# Shaping an antibody against a Rhizobium RelE/ParE toxin

The target was a type II toxin-antitoxin system RelE/ParE family toxin from an unclassified Rhizobium.

Target sequence: MKDGWTFSYSETALRGLASIYRYIAEQNPDAASRFIVDIDHKISALAHNKVRGAPRDWLHQGLRVFPYKERCIYFIAQHHQIRVIRVLHGRQNVTPDMFAPNAED

Starting antibody Fv, numbered sequentially along each chain: VH: EVQLVESGGGLVQPGGSLKLSCAASGFLDDDTVVHWVRQASGKGLEWVGRISPRQKKRATAYAASMRGRLTISRDDSKNTAFLQMNSLKSDDTAMYYCVILDEKDDKQWGQGTLVTVSS VL: DIVMTQSPLSLSVTPGEPASISCRSSQSLLIGLIILFQEWYLQKPGQSPQPLIYLAFLKLSGVPDRFSGSGSGTDFTLKIIRVEAEDAGTYYCMQFFKKFTTFGQGTRLEIK

Predicted structure:
């Protein structure tokens, strides 16, 4: 068995991915499905390869980012796990309050 | 918070036509999809169709059972969506609701407008 | 179209006891690894339907902790740990996979 990292999505990340899906699916449901599957595969690959991304500690302590296509994958990498916090458009303005953890995450 | 008010319901004979309106109390933005859902008395919910926002060319989708008789449209300058119904049948008697998603992905439902198709 | 089948269609529950409602879809509602395009609604008598559970398991704002949702692909469950009088009404399972939406038949919950 390989000793790769695991990964998970926060509640906020899941809501965001579902919103992106619905936005794309209004015109092209198949493209929407492929986008979500593509994001899953990318995050799985980041975990498997133990990719650390670029630091964004000024937004939230321990936060990392990996740009992918027109999106930015924001995550925390700790304890051999990648926890995806948000998937945002690359041009979107980001602020620290967007990454404050909720009690349920 | 956006409130929705449906209107235009009433009594109509079979074969008749009716145009329902869904007025939003706030601004319908370029990302708002408007849905129509109906419910016959004592029955379950039935999705009728939807209209995408202007940015998505106001594309429509309809339940298979409704195609050819119904047209969904919107006038964003008036924050209003419409459901045009033609060739009405008695089994079209129902409460008709409009539904939107707000900015938090919470669905907002109107209170409904009653359509009665009776000979 | 994707058919949503609920069971039971009616149940009567004593206050404080659990309730469980099942829903089955005619095809998988799963996209990717965990995103399930299924929702639960409650319609109280004389009211418009109100959303309860999003993406099979995410409770919406203001929904009491006694409600929970779960699901896998085609099978979905709504549970209420300790039913209260205000929980009475009809519960609907709904799918919003791709661009079409369908509802289950509804499950009427009565409180005895």
């Amino acid at each position: 068995m390989k000793d790769g990292w695991t990964f998970s999505y926060s509640e906020t990340a899941l809501r965001g991915l579902a919103s992106i899906y619905r936005y794309i699916a209004e015109q092209n449901p198949d493209a929407a499905s492929r986008f979500i599957v593509d994001i899953d595969h990318k995050i799985s690959a980041l975990a498997h390869n133990k990719v650390r991304g670029a630091p964004r500690d000024w937004l939230h302590q321990g936060l990392r980012v990996f740009p992918y296509k027109e999106r930015c994958i924001y995550f925390i990498a700790q304890h051999h796990q990648i926890r995806v916090i948000r998937v945002l458009h690359g041009r979107q303005n980001v602020t620290p309050d967007m990454f404050a953890p909720n009690a349920e995450d | 918070e956006v409130q929705l008010v449906e209107s235009g319901g009433g009594l109509v004979q079979p074969g008749g036509s009716l145009k329902l309106s869904c007025a939003a109390s706030g601004f319908l933005d370029d990302d708002t999809v408007v849905h129509w859902v109906r419910q016959a008395s004592g029955k379950g919910l039935e999705w009728v169709g939807r209209i995408s926002p202007r940015q998505k060319k106001r594309a429509t989708a309809y339940a298979a059972s409704m195609r050819g008789r119904l047209t969904i449209s919107r006038d964003d300058s008036k924050n209003t969506a419409f459901l045009q119904m033609n060739s009405l049948k008695s089994d079209d008697t129902a409460m008709y609701y409009c539904v939107i998603l707000d900015e938090k992905d919470d669905k907002q439902w109107g209170q409904g407008t009653l359509v009665t198709v009776s000979s | 179209d994707i058919v949503m089948t609920q069971s039971p269609l009616s149940l009567s529950v004593t206050p404080g006891e659990p309730a469980s409602i099942s829903c089955r879809s005619s095809q998988s509602l799963l996209i990717g690894l965990i995103i399930l395009f299924q929702e639960w609604y409650l319609q109280k008598p004389g009211q418009s339907p109100q959303p309860l559970i999003y993406l099979a398991f995410l409770k919406l704002s203001g929904v009491p902790d006694r409600f929970s949702g779960s699901g896998s692909g085609t099978d979905f469950t709504l549970k209420i740990i300790r039913v209260e009088a205000e929980d009475a009404g009809t519960y609907y399972c709904m799918q919003f996979f791709k661009k079409f939406t369908t509802f289950g038949q509804g499950t009427r919950l009565e409180i005895k």

All structures and binding effects here were computed rather than measured, reflecting how a structure prediction model judged the interface.

## Around target R22 and E26

The first variant combined heavy-chain R50→N with light-chain K59→E/F96→Y. R50 had formed a salt bridge with target E26, K59 had grazed target E11 and R15, and F96 had rested on target R22. Computed binding went down. Y96 added a backbone hydrogen bond to R22, but the E26 bridge vanished, as did heavy-chain D105's links to target S19 and R22. Those losses probably outweighed the gain, and the starting design remained the current lead.

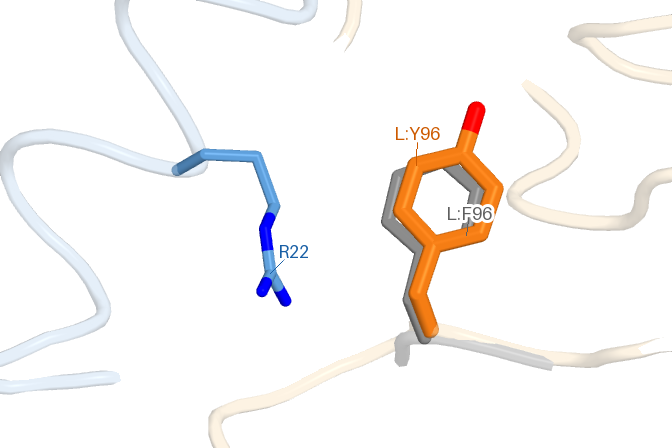
Light-chain F96→Y beside target R22, with the old side chain gray, the new one orange and target residues blue. Throughout, dashed lines are the polar contacts of just the one model drawn; some don't hold up in repeat predictions, and the text doesn't count them.

Next came heavy-chain D105→N with light-chain F37→Y/F57→Q. On the target, D105 had bonded to S19 and R22, F37 had covered A18 and Y21, and F57 had touched L14. The combination was computed to be strongly unfavorable. No reliable pose emerged, so contacts could not identify the cause.

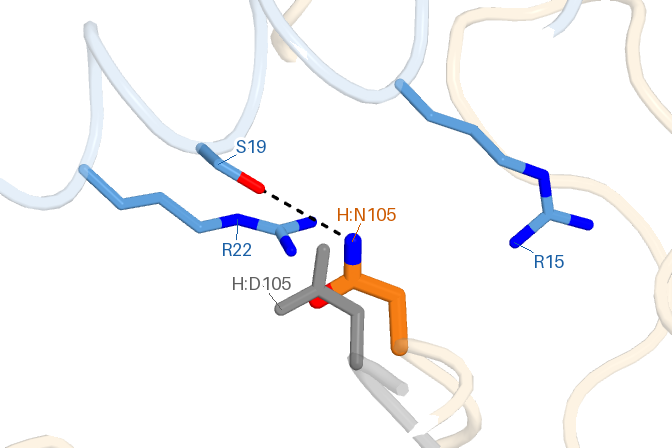
Heavy-chain D105→N near target R15, S19 and R22.

## Light-chain CDR-L1 and the target helices

In light-chain I31→L/F96→W/T101→L, I31 had packed against target Y21, S33 and I36, F96 had met target R22, and T101 had no regular partner. Computed binding held about level. L31 added target V37, W96 shifted to target A18, and light-chain F97 reached Y21, while light-chain L33 left target F7. Gains and losses apparently cancelled, and the swaps were not kept.

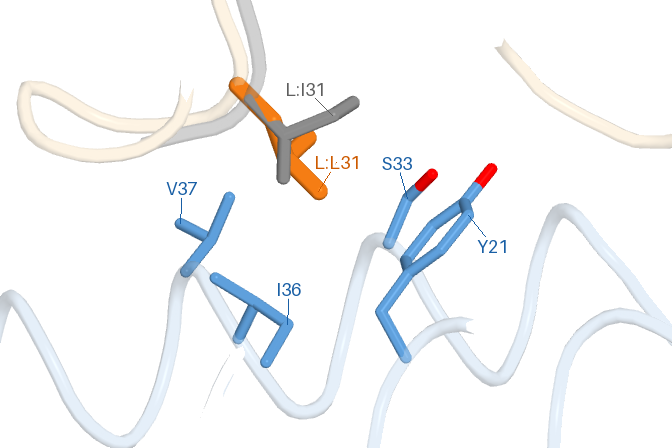
Light-chain I31→L among target Y21, S33, I36 and V37.

Heavy-chain K56→S/D105→Y was paired with light-chain G32→F. K56 had lain along target Y23, E26 and Q27, hydrogen bonding to Y23 and Q27; D105 had held target S19 and R22; G32 had skimmed target I36, V37 and D40. Computed binding fell. F32 reached target V37, D40 and H41, and Y105 met target R15, but S56 made only faint contact and light-chain L33 lost its backbone hydrogen bond to D40. The added bulk seemingly could not repay the lost polar bonds.

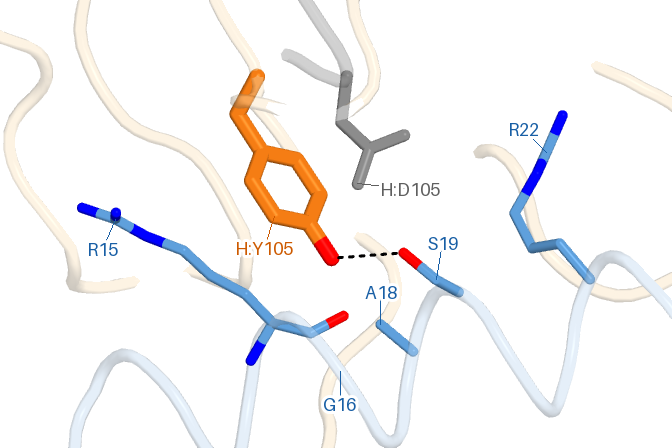
Heavy-chain D105→Y near target R15, S19 and R22.

Another variant joined heavy-chain D31→S to light-chain L33→Y/F37→W. D31 had no lasting target contact, L33 had touched target F7 and D40, and F37 had sat on target A18 and Y21. Computed binding dropped sharply, leaving no dependable pose. The larger rings may have crowded the interface.

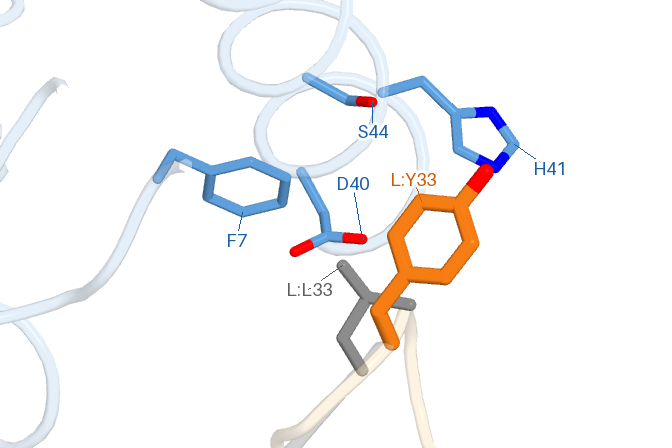
Light-chain L33→Y with target F7, D40, H41 and S44.

Light-chain I31→L was then tried alone, at the position facing target Y21, S33 and I36. It was computed to be roughly neutral and was set aside. Leucine again reached target V37, but light-chain L33 lost target F7 and D40, suggesting a trade within the loop.

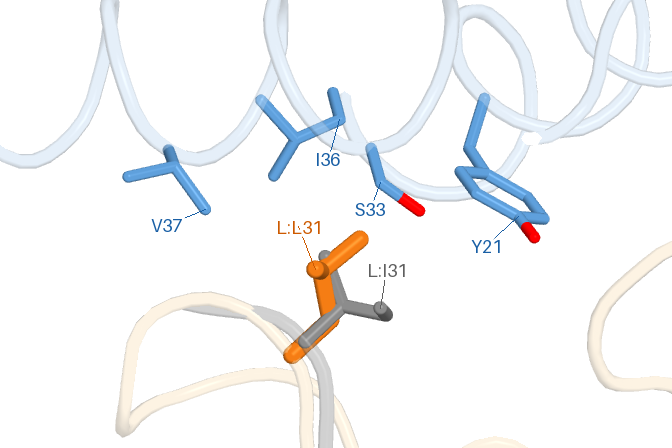
Light-chain I31→L facing target Y21, S33, I36 and V37.

Light-chain I31→R/L55→Y/F97→V changed that same isoleucine, a leucine on target L14 and A18, and a phenylalanine brushing target Y21. The computed effect was strongly unfavorable. The pose was too uncertain to read, though placing a charge against a largely nonpolar patch was one plausible cost.

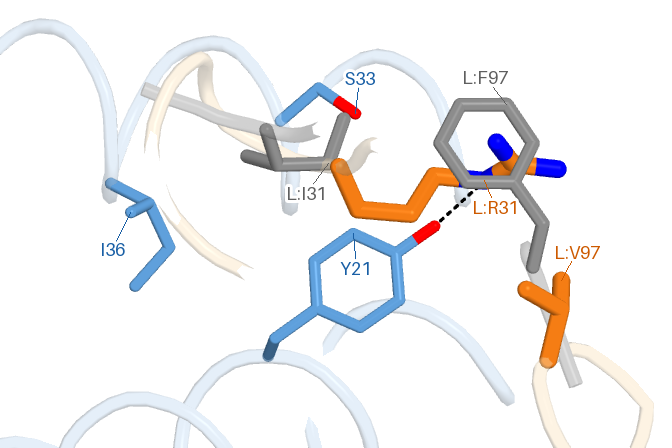
Light-chain I31→R/F97→V near target Y21, S33 and I36.

The single swap light-chain I35→P replaced a side chain nestled against target L17 and I36. Computed binding went down steeply, and the complex could not be placed with confidence. Proline restricts the backbone and lacks an amide hydrogen, so it may have distorted the loop.

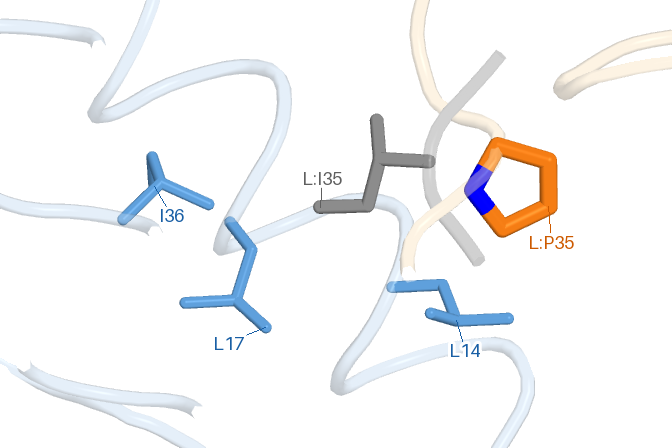
Light-chain I35→P beside target L14, L17 and I36.

Heavy-chain A59→R/L101→K came with light-chain L33→M. A59 had no consistent partner, L101 had leaned on target R22, and L33 had met target F7 and D40. Computed binding hardly moved, so the current lead stayed. R59 reached target Q27, while M33 kept D40 but not F7. K101 put a positive charge beside R22, perhaps offsetting the new contact.

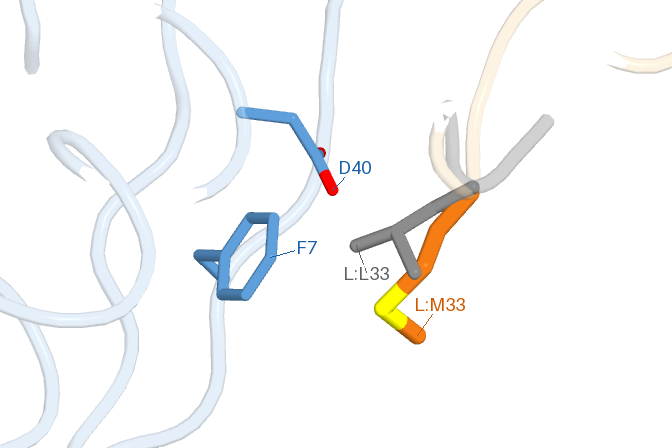
Light-chain L33→M with target F7 and D40.

## Along the target helix from L14 to Y23

Heavy-chain K56→S returned with light-chain F37→W/L55→M. On the target, K56 had engaged Y23, E26 and Q27, F37 had covered A18 and Y21, and L55 had touched L14 and A18. This set was computed to be highly unfavorable. There was no trustworthy pose to explain why, although tryptophan at light-chain 37 had now accompanied another large drop.

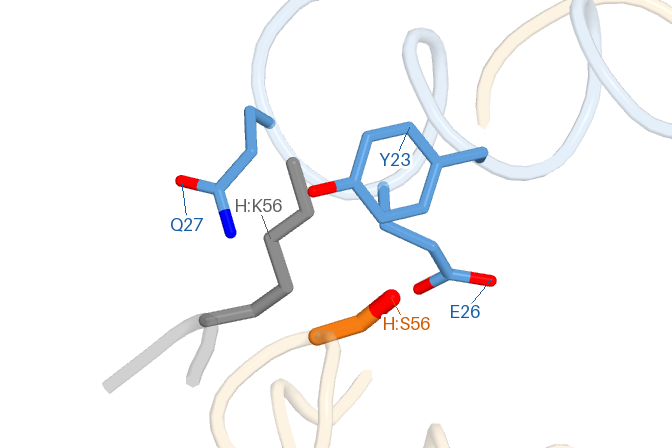
Heavy-chain K56→S near target Y23, E26 and Q27.

Heavy-chain L101→Y with light-chain F37→Y/Y54→N altered the contacts of L101 with target R22 and F37 with target A18 and Y21. The framework residue Y54 had packed against target R15 and hydrogen bonded to R22. Computed binding plunged, and the pose was unresolved. Possibly even an extra hydroxyl fitted poorly at position 37, but the other swaps could also have been responsible.

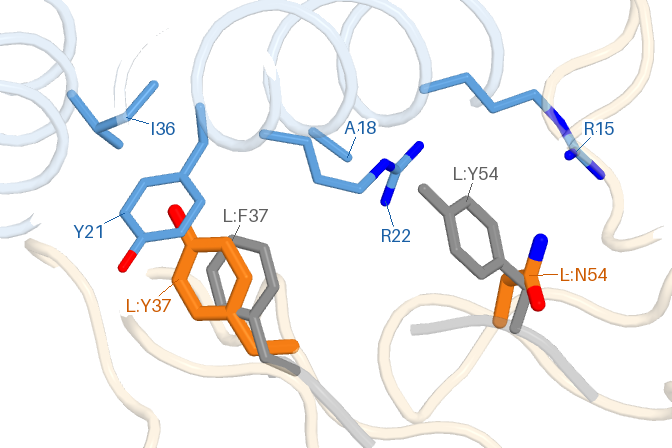
Light-chain F37→Y/Y54→N around target R15, A18, Y21 and R22.

Light-chain L33→F/I35→V/Y54→W replaced residues touching target F7 and D40, L17 and I36, and R15 and R22, respectively. The result was computed to be unfavorable. F33 kept only its packing against D40, while V35 and W54 made glancing contact. Valine was probably too short to reach L17, though its effect was not isolated.

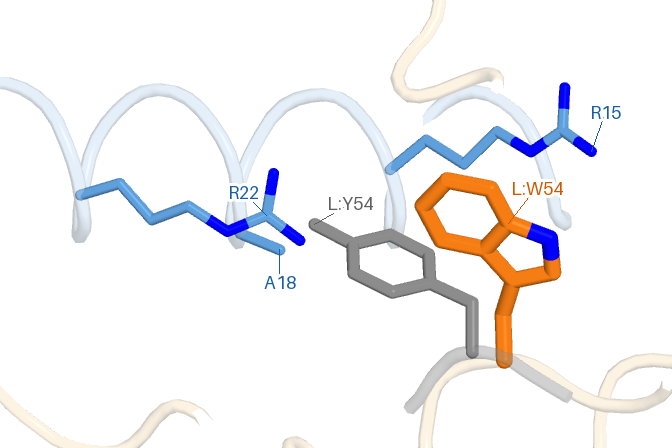
Light-chain Y54→W near target R15, A18 and R22.

Light-chain I35→L, on its own, moved the branch point of the side chain lying against target L17 and I36. Computed binding went up, and this variant became the current lead. Leucine kept both partners and added target L14 and A18, although heavy-chain D105 lost its hydrogen bond to target S19. Since leucine and isoleucine are the same size, shape was the likely reason: branching farther from the backbone seemed to fill the space between the helices better.

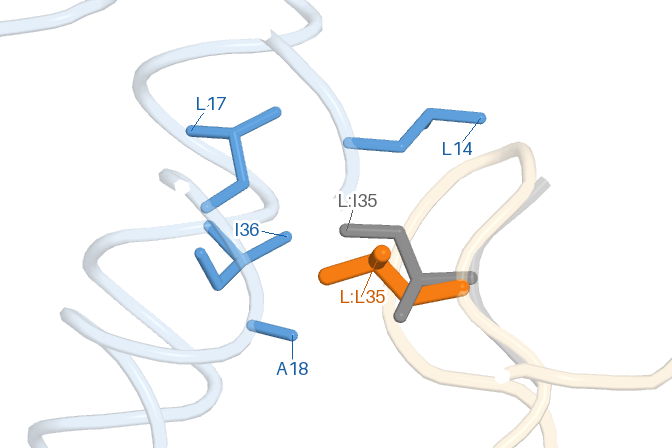
Light-chain I35→L among target L14, L17, A18 and I36.

## The charged rim and target Y21

On that background came heavy-chain K104→Q/D105→E with light-chain K98→I. K104 had made a backbone hydrogen bond to target R15, D105 had bridged to target R22, and K98 had touched target P29. Computed binding was essentially unchanged, and the swaps were dropped. Both polar links survived and I98 added target A25, while light-chain I31 and I34 lost some packing, apparently an even exchange.

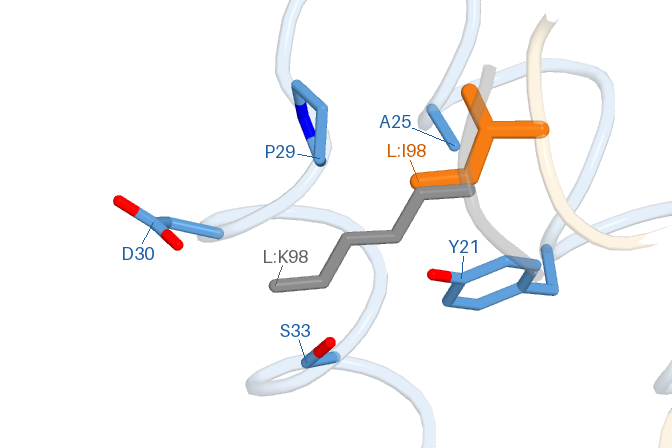
Light-chain K98→I near target Y21, A25 and P29.

Heavy-chain S52→Y accompanied light-chain Y54→R/K99→S. S52 and K99 had both brushed target E26, whereas Y54 had engaged target R15 and R22. Computed binding declined. R54 made no stable contact, plausibly repelled by those arginines. Heavy-chain K56 also took over the E26 salt bridge from heavy-chain R50 and lost its hydrogen bond to target Y23.

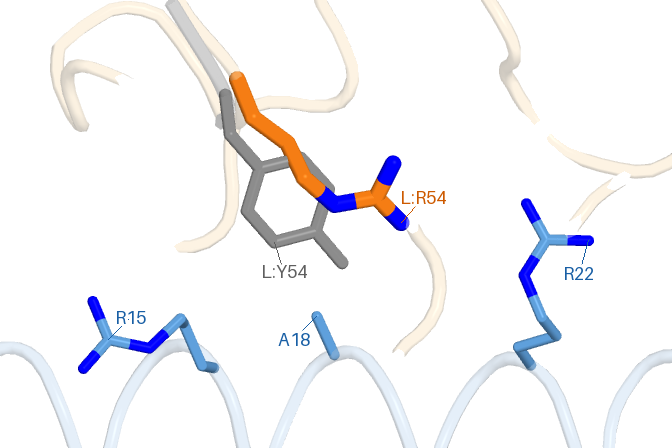
Light-chain Y54→R beside target R15, A18 and R22.

In heavy-chain Q55→A/D105→E with light-chain K59→R, Q55 had grazed target Y23, D105 had paired with target R22, and K59 had skimmed target R15. The variant was computed to be about neutral and was not adopted. Neither A55 nor E105 held the target, and R59 stayed marginal, suggesting that the R22 salt bridge was dispensable here.

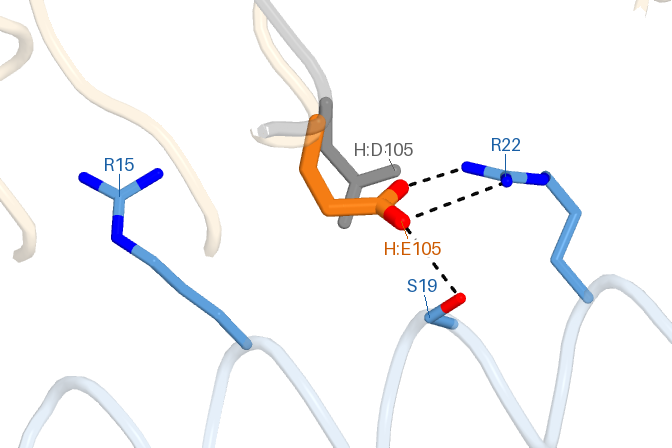
Heavy-chain D105→E near target R15, S19 and R22.

Heavy-chain K104→E was combined with light-chain L60→E/F97→L. K104 had made its backbone hydrogen bond to target R15, L60 had just reached that arginine, and F97 had no persistent partner. The combination was computed to be favorable and became the current lead. E104 packed against R15 and L97 against target Y21, while E60 made no steady contact. Extra negative charge may have suited this arginine-bearing helix, but no single swap could be credited.

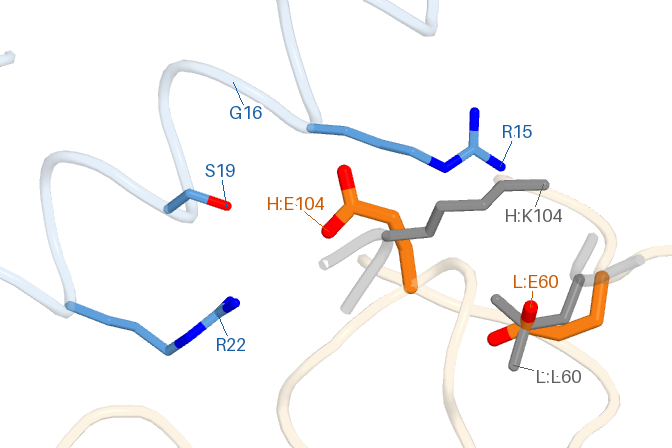
Heavy-chain K104→E and light-chain L60→E near target R15, G16, S19 and R22.

Light-chain I31→L was applied to the current lead, where isoleucine touched target Y21 and I36. Computed binding went down. L31 added target S33, but light-chain L35 lost target A18. A previously neutral swap may have become costly by disturbing the packing that L35 had brought.

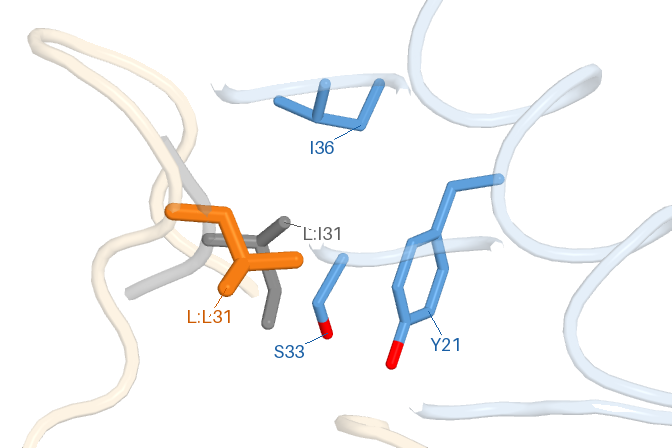
Light-chain I31→L with target Y21, S33 and I36.

## The whole interface

The best design carried heavy-chain K104→E and light-chain I35→L/L60→E/F97→L. Its computed binding was far better than the starting design's, and its interface was predicted with confidence.

Final sequence: VH: EVQLVESGGGLVQPGGSLKLSCAASGFLDDDTVVHWVRQASGKGLEWVGRISPRQKKRATAYAASMRGRLTISRDDSKNTAFLQMNSLKSDDTAMYYCVILDEEDDKQWGQGTLVTVSS VL: DIVMTQSPLSLSVTPGEPASISCRSSQSLLIGLILLFQEWYLQKPGQSPQPLIYLAFLKESGVPDRFSGSGSGTDFTLKIIRVEAEDAGTYYCMQFLKKFTTFGQGTRLEIK

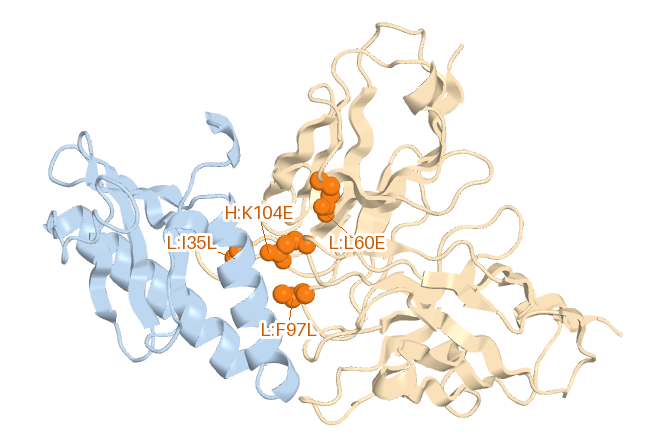
The final complex, with the target pale blue, the binder pale orange and side chains that differ from the start as orange spheres.

The predictions favored a closely fitted, nonpolar light-chain surface. I31, L33, I34, L35 and F37 covered target F7, Y9 and the helical face around L17, A18, Y21 and I36. Light-chain L55, F57 and L58 gathered on target L14, while light-chain F96 and L97 met target R22 and Y21. Single swaps supported leucine at light-chain 35 and, in the final background, isoleucine at 31.

At the rim, the predictions favored keeping heavy-chain R50 and K56 near target E26 and light-chain Y54 against target R15. They also favored glutamates at heavy-chain 104 and light-chain 60, together with light-chain L97. All of this rim evidence came from combined swaps.

The clearest thing to avoid was proline at light-chain 35. Every variant that enlarged light-chain F37, replaced light-chain Y54 or L55, or put arginine at light-chain 31 also lowered computed binding, though none of those swaps was tested alone.